The binder, a nanobody, covered a face of beta strands and adjoining loops on a DUF4348 domain-containing protein from Pseudoduganella. This surface mixed exposed methionine, leucine and aromatic side chains with small polar residues and scattered charges.

Target sequence: MKFQQIITLFFALSASMPWPAQAAAACPADFKAFVGKFESDPAFQRKHTRFPLAASRIDNQSQDEPFEVKYVIQDTSDKDAQRATWPTRARQASAGLKRTIAPEPGGVRAVTFSQPGTDYMFSFYFKKAGACWALVRFADHSL

Starting nanobody: DVQLQASGGGSVQAGGSLRLSCVASQNISSMLFMGWYRQVPGSQRERVALILGDDILYAGSVEGRFTISRDNAKNSIYLQMNNLKPEDSAVYYCRAPSRDTYWGQGTQVTVSS

The two are predicted to dock like this:
């Protein structure tokens, strides 16, 4: 039995209405506004994430001193990419995450999520990249 | 690398007070967070109190009894521990943001009933 499925690609023709072309999303000059767009727009988030993404976590599995484990997230399909996923607003609310934005040395800006009363805490680090910002590092500070 | 040195531990009876100090080797005013952690034998190290930017976070078990503070001029953080309980007995460590964080030796707190 041979079933050849002919996949018919329907090209939807764009409406002929003269909408202004959506300008390539201009980068908000203000970092808080950039973070808002980064959080809410998946295409903008991918465009402004620098891969390979430097990442780290803390190994606290033993009674010995906790230590940092460094790794690299190659792209969005990497098995470790879910560990560095920006939390949705629903996830932030359900987990009671507090957001803190702070400057770091070298012109870096950090956005840190923390759950009060626990060890759960992780940071996204952004560098200025031309007129915009790019995510360049993720760190899971949780023990 | 940031080097941290914790001190001020000791033995006290339950209900007593201690003040821990932590001196950093680098300027702490630019650090994303600094905090106090503790570890009892047989357990994993846990967060006690944290300064994160302008925010302060406490473990539920110490809130209202412990106070973290920062003195940027002295490159130091402190933990004022009041109304100490036997379950507060641990080695206390200070922490700063670093990819190669040095925890140091910590300082022993022993609270007897």
């Amino acid at each position: 039995m041979k079933f050849q499925q002919i996949i018919t690609l329907f090209f939807a023709l764009s409406a002929s209405m003269p909408w202004p072309a959506q300008a390539a999303a201009a980068c908000p000059a203000d970092f808080k506004a950039f973070v808002g767009k980064f959080e809410s727009d998946p295409a903008f988030q991918r465009k402004h994430t620098r891969f390979p993404l430097a990442a780290s976590r803390i190994d606290n599995q033993s009674q010995d001193e906790p230590f940092e484990v460094k790794y690299v997230i190659q792209d969005t399909s990497d098995k470790d990419a879910q560990r560095a996923t920006w939390p949705t607003r629903a996830r932030q609310a359900s987990a009671g995450l507090k957001r803190t934005i702070a400057p770091e040395p070298g012109g870096v800006r950090a956005v840190t999520f923390s759950q009060p009363g626990t060890d759960y805490m992780f940071s996204f680090y952004f560098k200025k990249a031309g007129a915009c910002w790019a995510l360049v590092r993720f760190a899971d500070h949780s023990l | 690398d940031v080097q941290l040195q914790a001190s001020g531990g000791g033995s006290v009876q339950a209900g007593g007070s201690l003040r821990l100090s932590c001196v950093a080797s680098q300027n702490i005013s630019s650090m994303l967070f600094m905090g106090w952690y503790r570890q009892v034998p047989g357990s994993q190290r846990e967060r006690v109190a944290l300064i994160l930017g302008d925010d302060i976070l406490y473990a539920g078990s110490v809130e209202g009894r412990f106070t973290i503070s920062r003195d940027n001029a002295k490159n130091s953080i402190y933990l004022q521990m009041n109304n100490l309980k036997p379950e507060d007995s641990a080695v206390y460590y200070c922490r700063a943001p670093s990819r190669d964080t040095y925890w140091g030796q910590g300082t022993q707190v022993t609270v007897s009933s």

Residues are numbered sequentially along each chain, not by an antibody scheme. At the outset, the binder's CDR1 lay against target A110, M121, Y125 and H141, its CDR2 reached target K98, T100 and T112, and its CDR3 met target E68, K70 and H141. The framework also took part, touching the target loops around N60, D119 and L143.

All structures and effects described here came from computation, with no experimental measurement. Each step made substitutions in the incumbent, the best binder design up to that point, and was judged against it.

## Step 1: L32Y

L32Y, in CDR1, was strongly disfavored by the calculation. Leucine had rested against target A110 and Y125, whereas the tyrosine variant could not be placed reliably on the target. The larger, rigid ring may have been difficult to accommodate there.

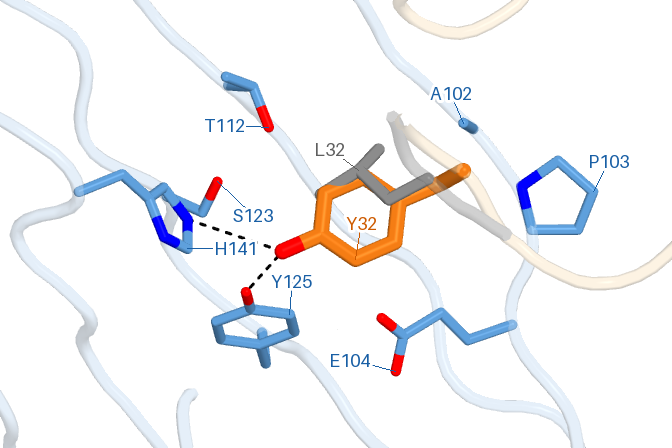
L32Y near target A102, E104 and Y125, with the old side chain in gray, the new one in orange and target residues in blue. The close-ups each come from a single predicted structure, whose polar contacts are dashed; the text counts only contacts that most of the models share.

## Step 2: F33Q

The neighboring substitution F33Q underperformed badly in silico. Phenylalanine had lain against target M121 and H141, and with glutamine no dependable binding arrangement emerged. Methionine and histidine are both good partners for an aromatic ring, which a flexible polar amide probably could not replace.

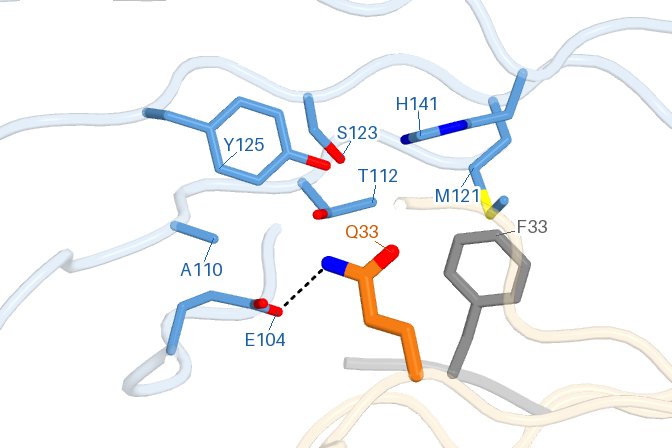
F33Q beside target M121, Y125 and H141.

## Step 3: F33Y and L52F

The calculation strongly disfavored F33Y combined with L52F in CDR2. Binder F33 had contacted target M121 and H141, and L52 had covered target T100 and T112, but the variant's placement was uncertain. Both substitutions added bulk, so crowding was plausible, although neither could be blamed individually.

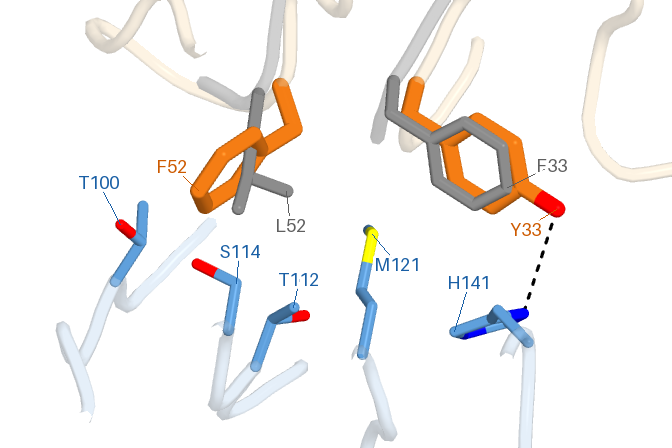
F33Y and L52F with target T100, T112, M121 and H141.

## Step 4: L32I and R99H

Together, L32I and the CDR3 substitution R99H underperformed in silico. Isoleucine leaned on target A102 in place of A110 and Y125. Histidine eased the close approach of like charges between binder R99 and target K70, but only grazed target E68. Any electrostatic relief was apparently outweighed, perhaps by the altered CDR1 packing.

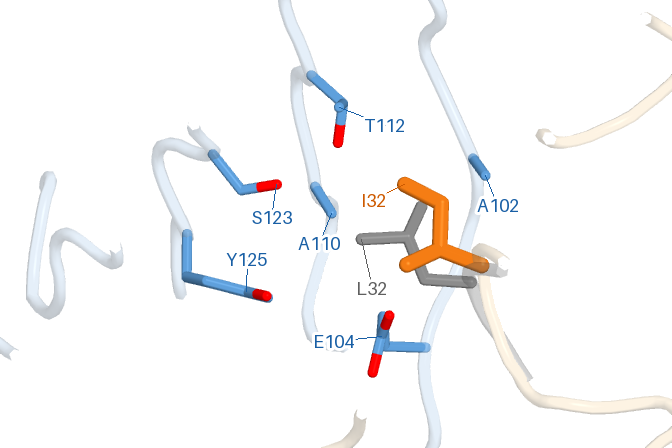
L32I among target A102, A110 and Y125.

## Step 5: F33D

F33D fell far below the incumbent in the calculation. The ring that had met target M121 and H141 was gone, and the modelled complex was unreliable. Aspartate offered little nonpolar surface, and its charge would probably have been costly to bury beside methionine.

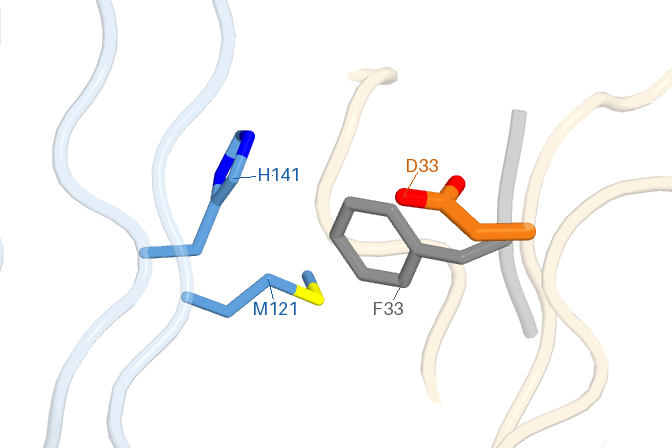
F33D opposite target M121 and H141.

## Step 6: L32V

L32V was disfavored by the calculation. Valine kept the contact with target A110, added A102 and E104, and hydrogen-bonded to target E104 through its backbone, but it lost the packing against target Y125. Isoleucine had lost it too, suggesting that leucine's reach toward this ring mattered in the starting design.

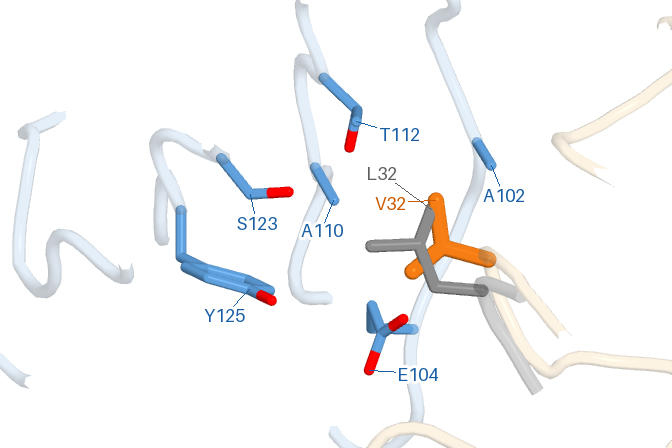
L32V with target A102, E104, A110 and Y125.

## Step 7: L32Y and S98K

Pairing L32Y with S98K in CDR3 gave a design that greatly underperformed in silico. Binder L32 had fitted against target A110 and Y125, while S98 had only skimmed target E68. No trustworthy complex was obtained, as with L32Y alone, so the lysine brought no rescue and its own effect remained unknown.

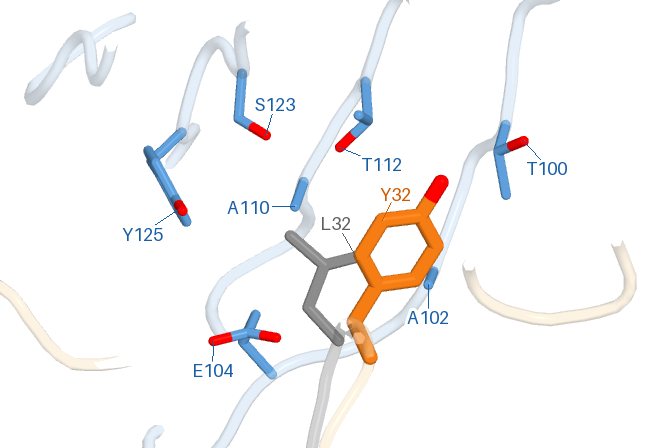
L32Y near target A110, T112 and Y125, with the variant laid onto the earlier design's pose.

## Step 8: F33V

F33V was heavily disfavored by the calculation. With valine in place of the ring against target M121 and H141, the binder had no well-defined position. Taken with the glutamine and aspartate results, this suggested that the site called for phenylalanine's size and flat shape as well as its hydrophobicity. The starting design remained the incumbent.

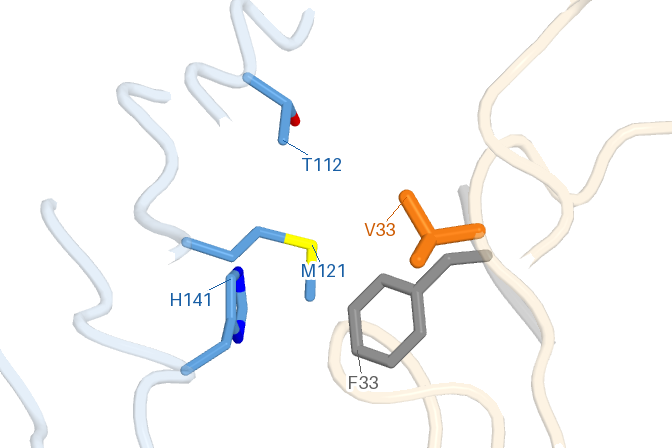
F33V facing target T112, M121 and H141.

## Step 9: L57Q

L57Q, in CDR2, outperformed the incumbent in silico by a wide margin. Leucine had made only glancing contact with target K98 and S114. Glutamine formed a hydrogen bond to target S114 and settled against P116, although binder D55 lost its hydrogen bond to target T100. The amide probably suited this spot because it could pair with the serine hydroxyl while the side chain still presented surface to the proline. Q57 was carried forward.

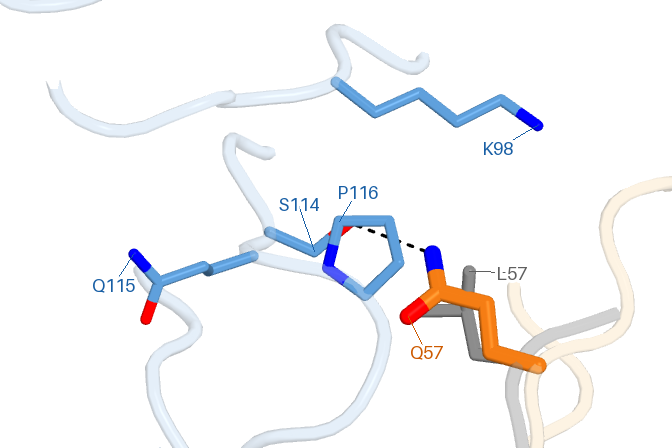
L57Q beside target K98, S114 and P116.

## Step 10: P97Y and R99D

The CDR3 pair P97Y and R99D was favored by the calculation. Proline had made no lasting contact, whereas tyrosine hydrogen-bonded to target E68 and R137 and lay against H141. Replacing binder R99 removed both a backbone hydrogen bond to target K70 and a positive charge close to that lysine, leaving aspartate loosely near target E68, K70 and R137.

Elsewhere, binder R45 gained a salt bridge to target E65 and lost its backbone hydrogen bond to target N60. Binder D100 came to rest against target E68, while binder L32 loosened from target A110 and Y125. The tyrosine's contacts and the reduced repulsion could each have contributed, and both substitutions entered the incumbent.

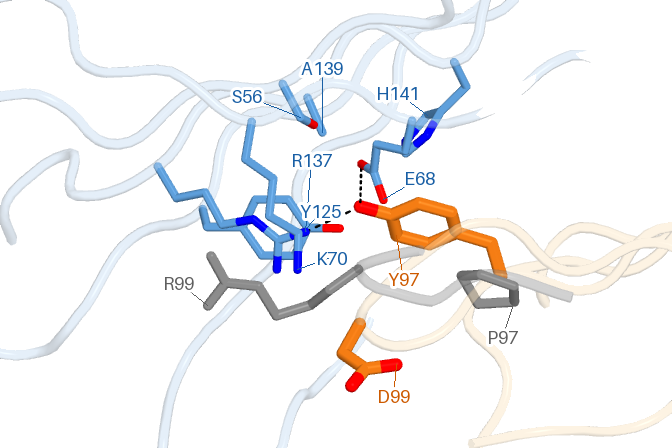
P97Y and R99D with target E68, K70, R137 and H141.

## Step 11: D55S and R95S

D55S in CDR2 with R95S in CDR3 underperformed severely in silico. Binder D55 had formed a salt bridge with target K98, but serine merely brushed target T100. Binder R95 had hydrogen-bonded to the backbone of target H141, where serine made no stable contact. Other losses included the salt bridge from binder R45 to target E65 and the packing of binder Q57 against target P116. The serines were probably unable to replace the charged side chains, though their separate costs were unresolved.

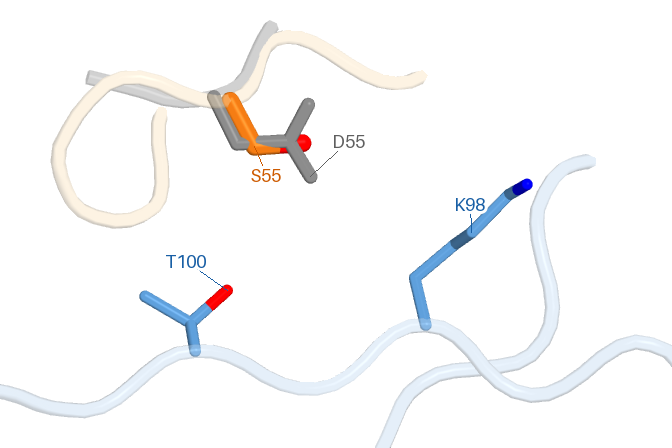
D55S near target K98 and T100.

## Step 12: A59S

A59S, in CDR2, was neutral in the calculation and was not kept. Alanine and serine both lay at the fringe of target G117, and the added hydroxyl found no target partner. Binder D55 lost its packing against target K98 without evident cost.

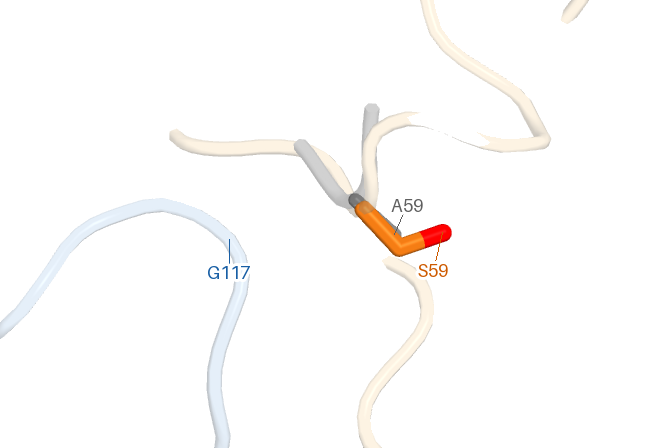
A59S next to target G117.

## Step 13: L32T

L32T performed on a par with the incumbent in silico. By this stage leucine touched the target only lightly. Threonine hydrogen-bonded to target E104 and Y125, while binder S30 gained contact with target P105, and binder Y97 with target Y125 and A139. The new bonds may only have repaid the cost of removing water from polar groups. The position seemed more tolerant once leucine's packing had loosened, but L32 stayed.

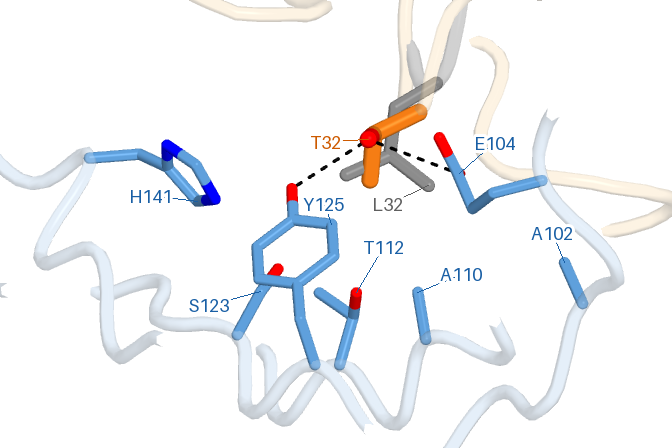
L32T among target E104, A110 and Y125.

## Step 14: L50M and R95Y

The calculation strongly disfavored L50M in CDR2 together with R95Y. Methionine preserved leucine's contact with target M121, but tyrosine lost arginine's hydrogen bond to the target H141 backbone and found no replacement. Binder T101 and W103 also lost their packing against target I58 and L143, respectively. As in step 11, removing R95 accompanied a large decline, which implicated it without isolating its effect.

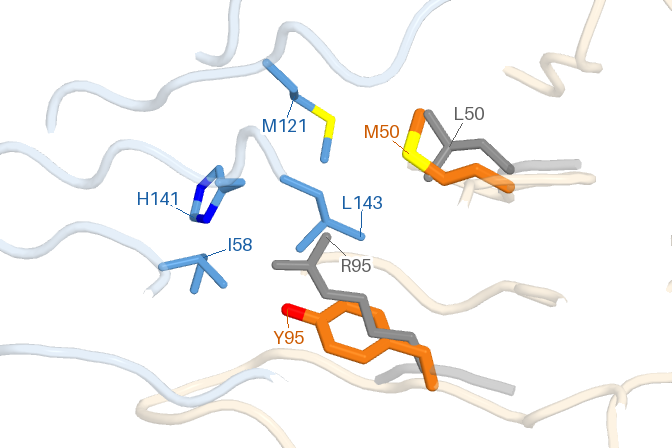
L50M and R95Y with target I58, M121, H141 and L143.

## Step 15: D55L

D55L left the computed standing essentially unchanged and was not adopted. Leucine gave up the salt bridge and close contact with target K98, lying only loosely by target K98, T100 and S114. The bridge therefore appeared dispensable, pointing toward R95S, or the combination, as the likelier cause of the decline in step 11.

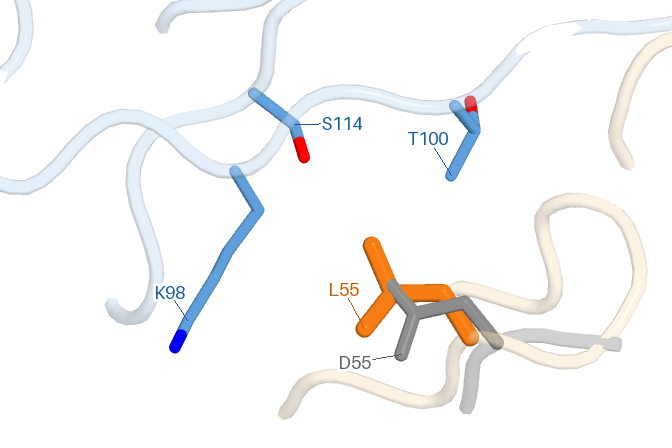
D55L beside target K98, T100 and S114.

## Step 16: A59N and D99P

A59N with D99P roughly matched the incumbent in silico. Asparagine lost alanine's faint contact with target G117, while proline replaced aspartate's marginal contacts with a backbone hydrogen bond to target R137. Both positions may have been permissive, or their effects may have cancelled. Neither substitution was retained.

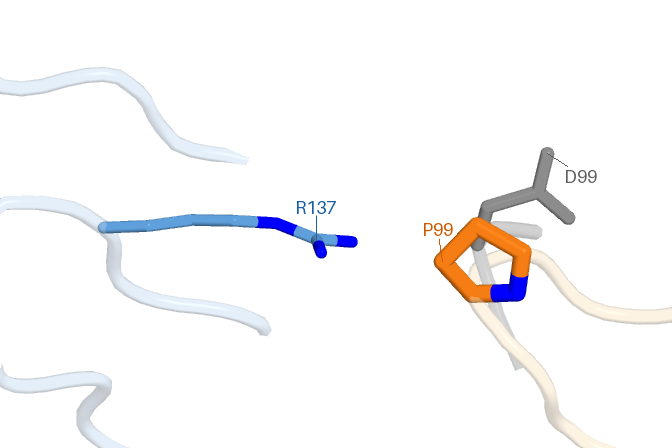
D99P next to target R137.

## Step 17: D100V

D100V, in CDR3, was neither favored nor disfavored by the calculation. Aspartate had pressed against target E68 despite their like charges, whereas valine scarcely reached target E68 and K70. Binder Y97 lost its hydrogen bond to target E68, and binder T101 its contact with target I58. These losses may have offset the relief of repulsion, and D100 remained.

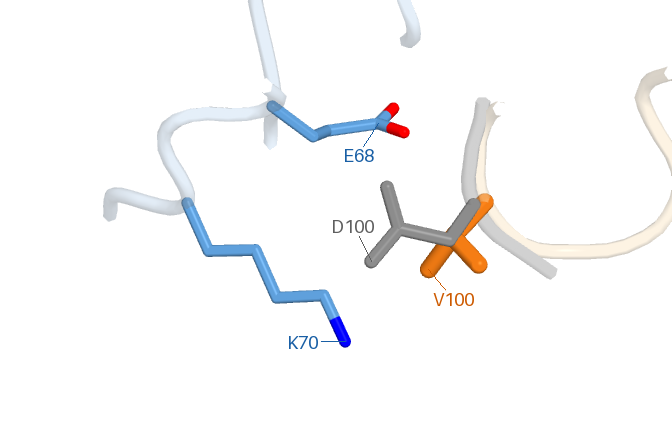
D100V near target E68 and K70.

## What the predictions favored

The best design carried L57Q, P97Y and R99D. It far outperformed the starting nanobody in silico, and its interface was predicted with confidence.

Final nanobody: DVQLQASGGGSVQAGGSLRLSCVASQNISSMLFMGWYRQVPGSQRERVALILGDDIQYAGSVEGRFTISRDNAKNSIYLQMNNLKPEDSAVYYCRAYSDDTYWGQGTQVTVSS

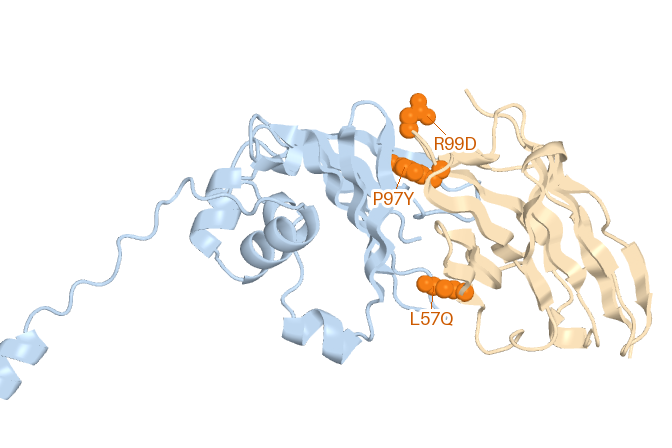
The whole final complex, with the target in pale blue, the binder in pale orange and the side chains from L57Q, P97Y and R99D as orange spheres.

The predictions favored phenylalanine at binder position 33, against target M121 and H141, and glutamine at 57, where a hydrogen-bonding side chain could meet target S114 and P116. In CDR3, they favored tyrosine at 97, reaching target E68, R137 and H141, in combination with aspartate in place of arginine at 99. Binder R95, bonded to the target H141 backbone, appeared worth preserving, although it was changed only in pairs. Binder L50 and L52 supplied nonpolar contacts on the strands, and framework residues including Y37, R45, R47 and W103 engaged the target loops but were never varied.

The changes to avoid, by these predictions, were small or polar replacements for binder F33, tyrosine at 32 and, while L32 still lay snugly against target Y125, valine there. The alternatives tried at binder positions 59 and 100, and leucine at 55, offered no computed advantage, even when a like-charge contact was removed.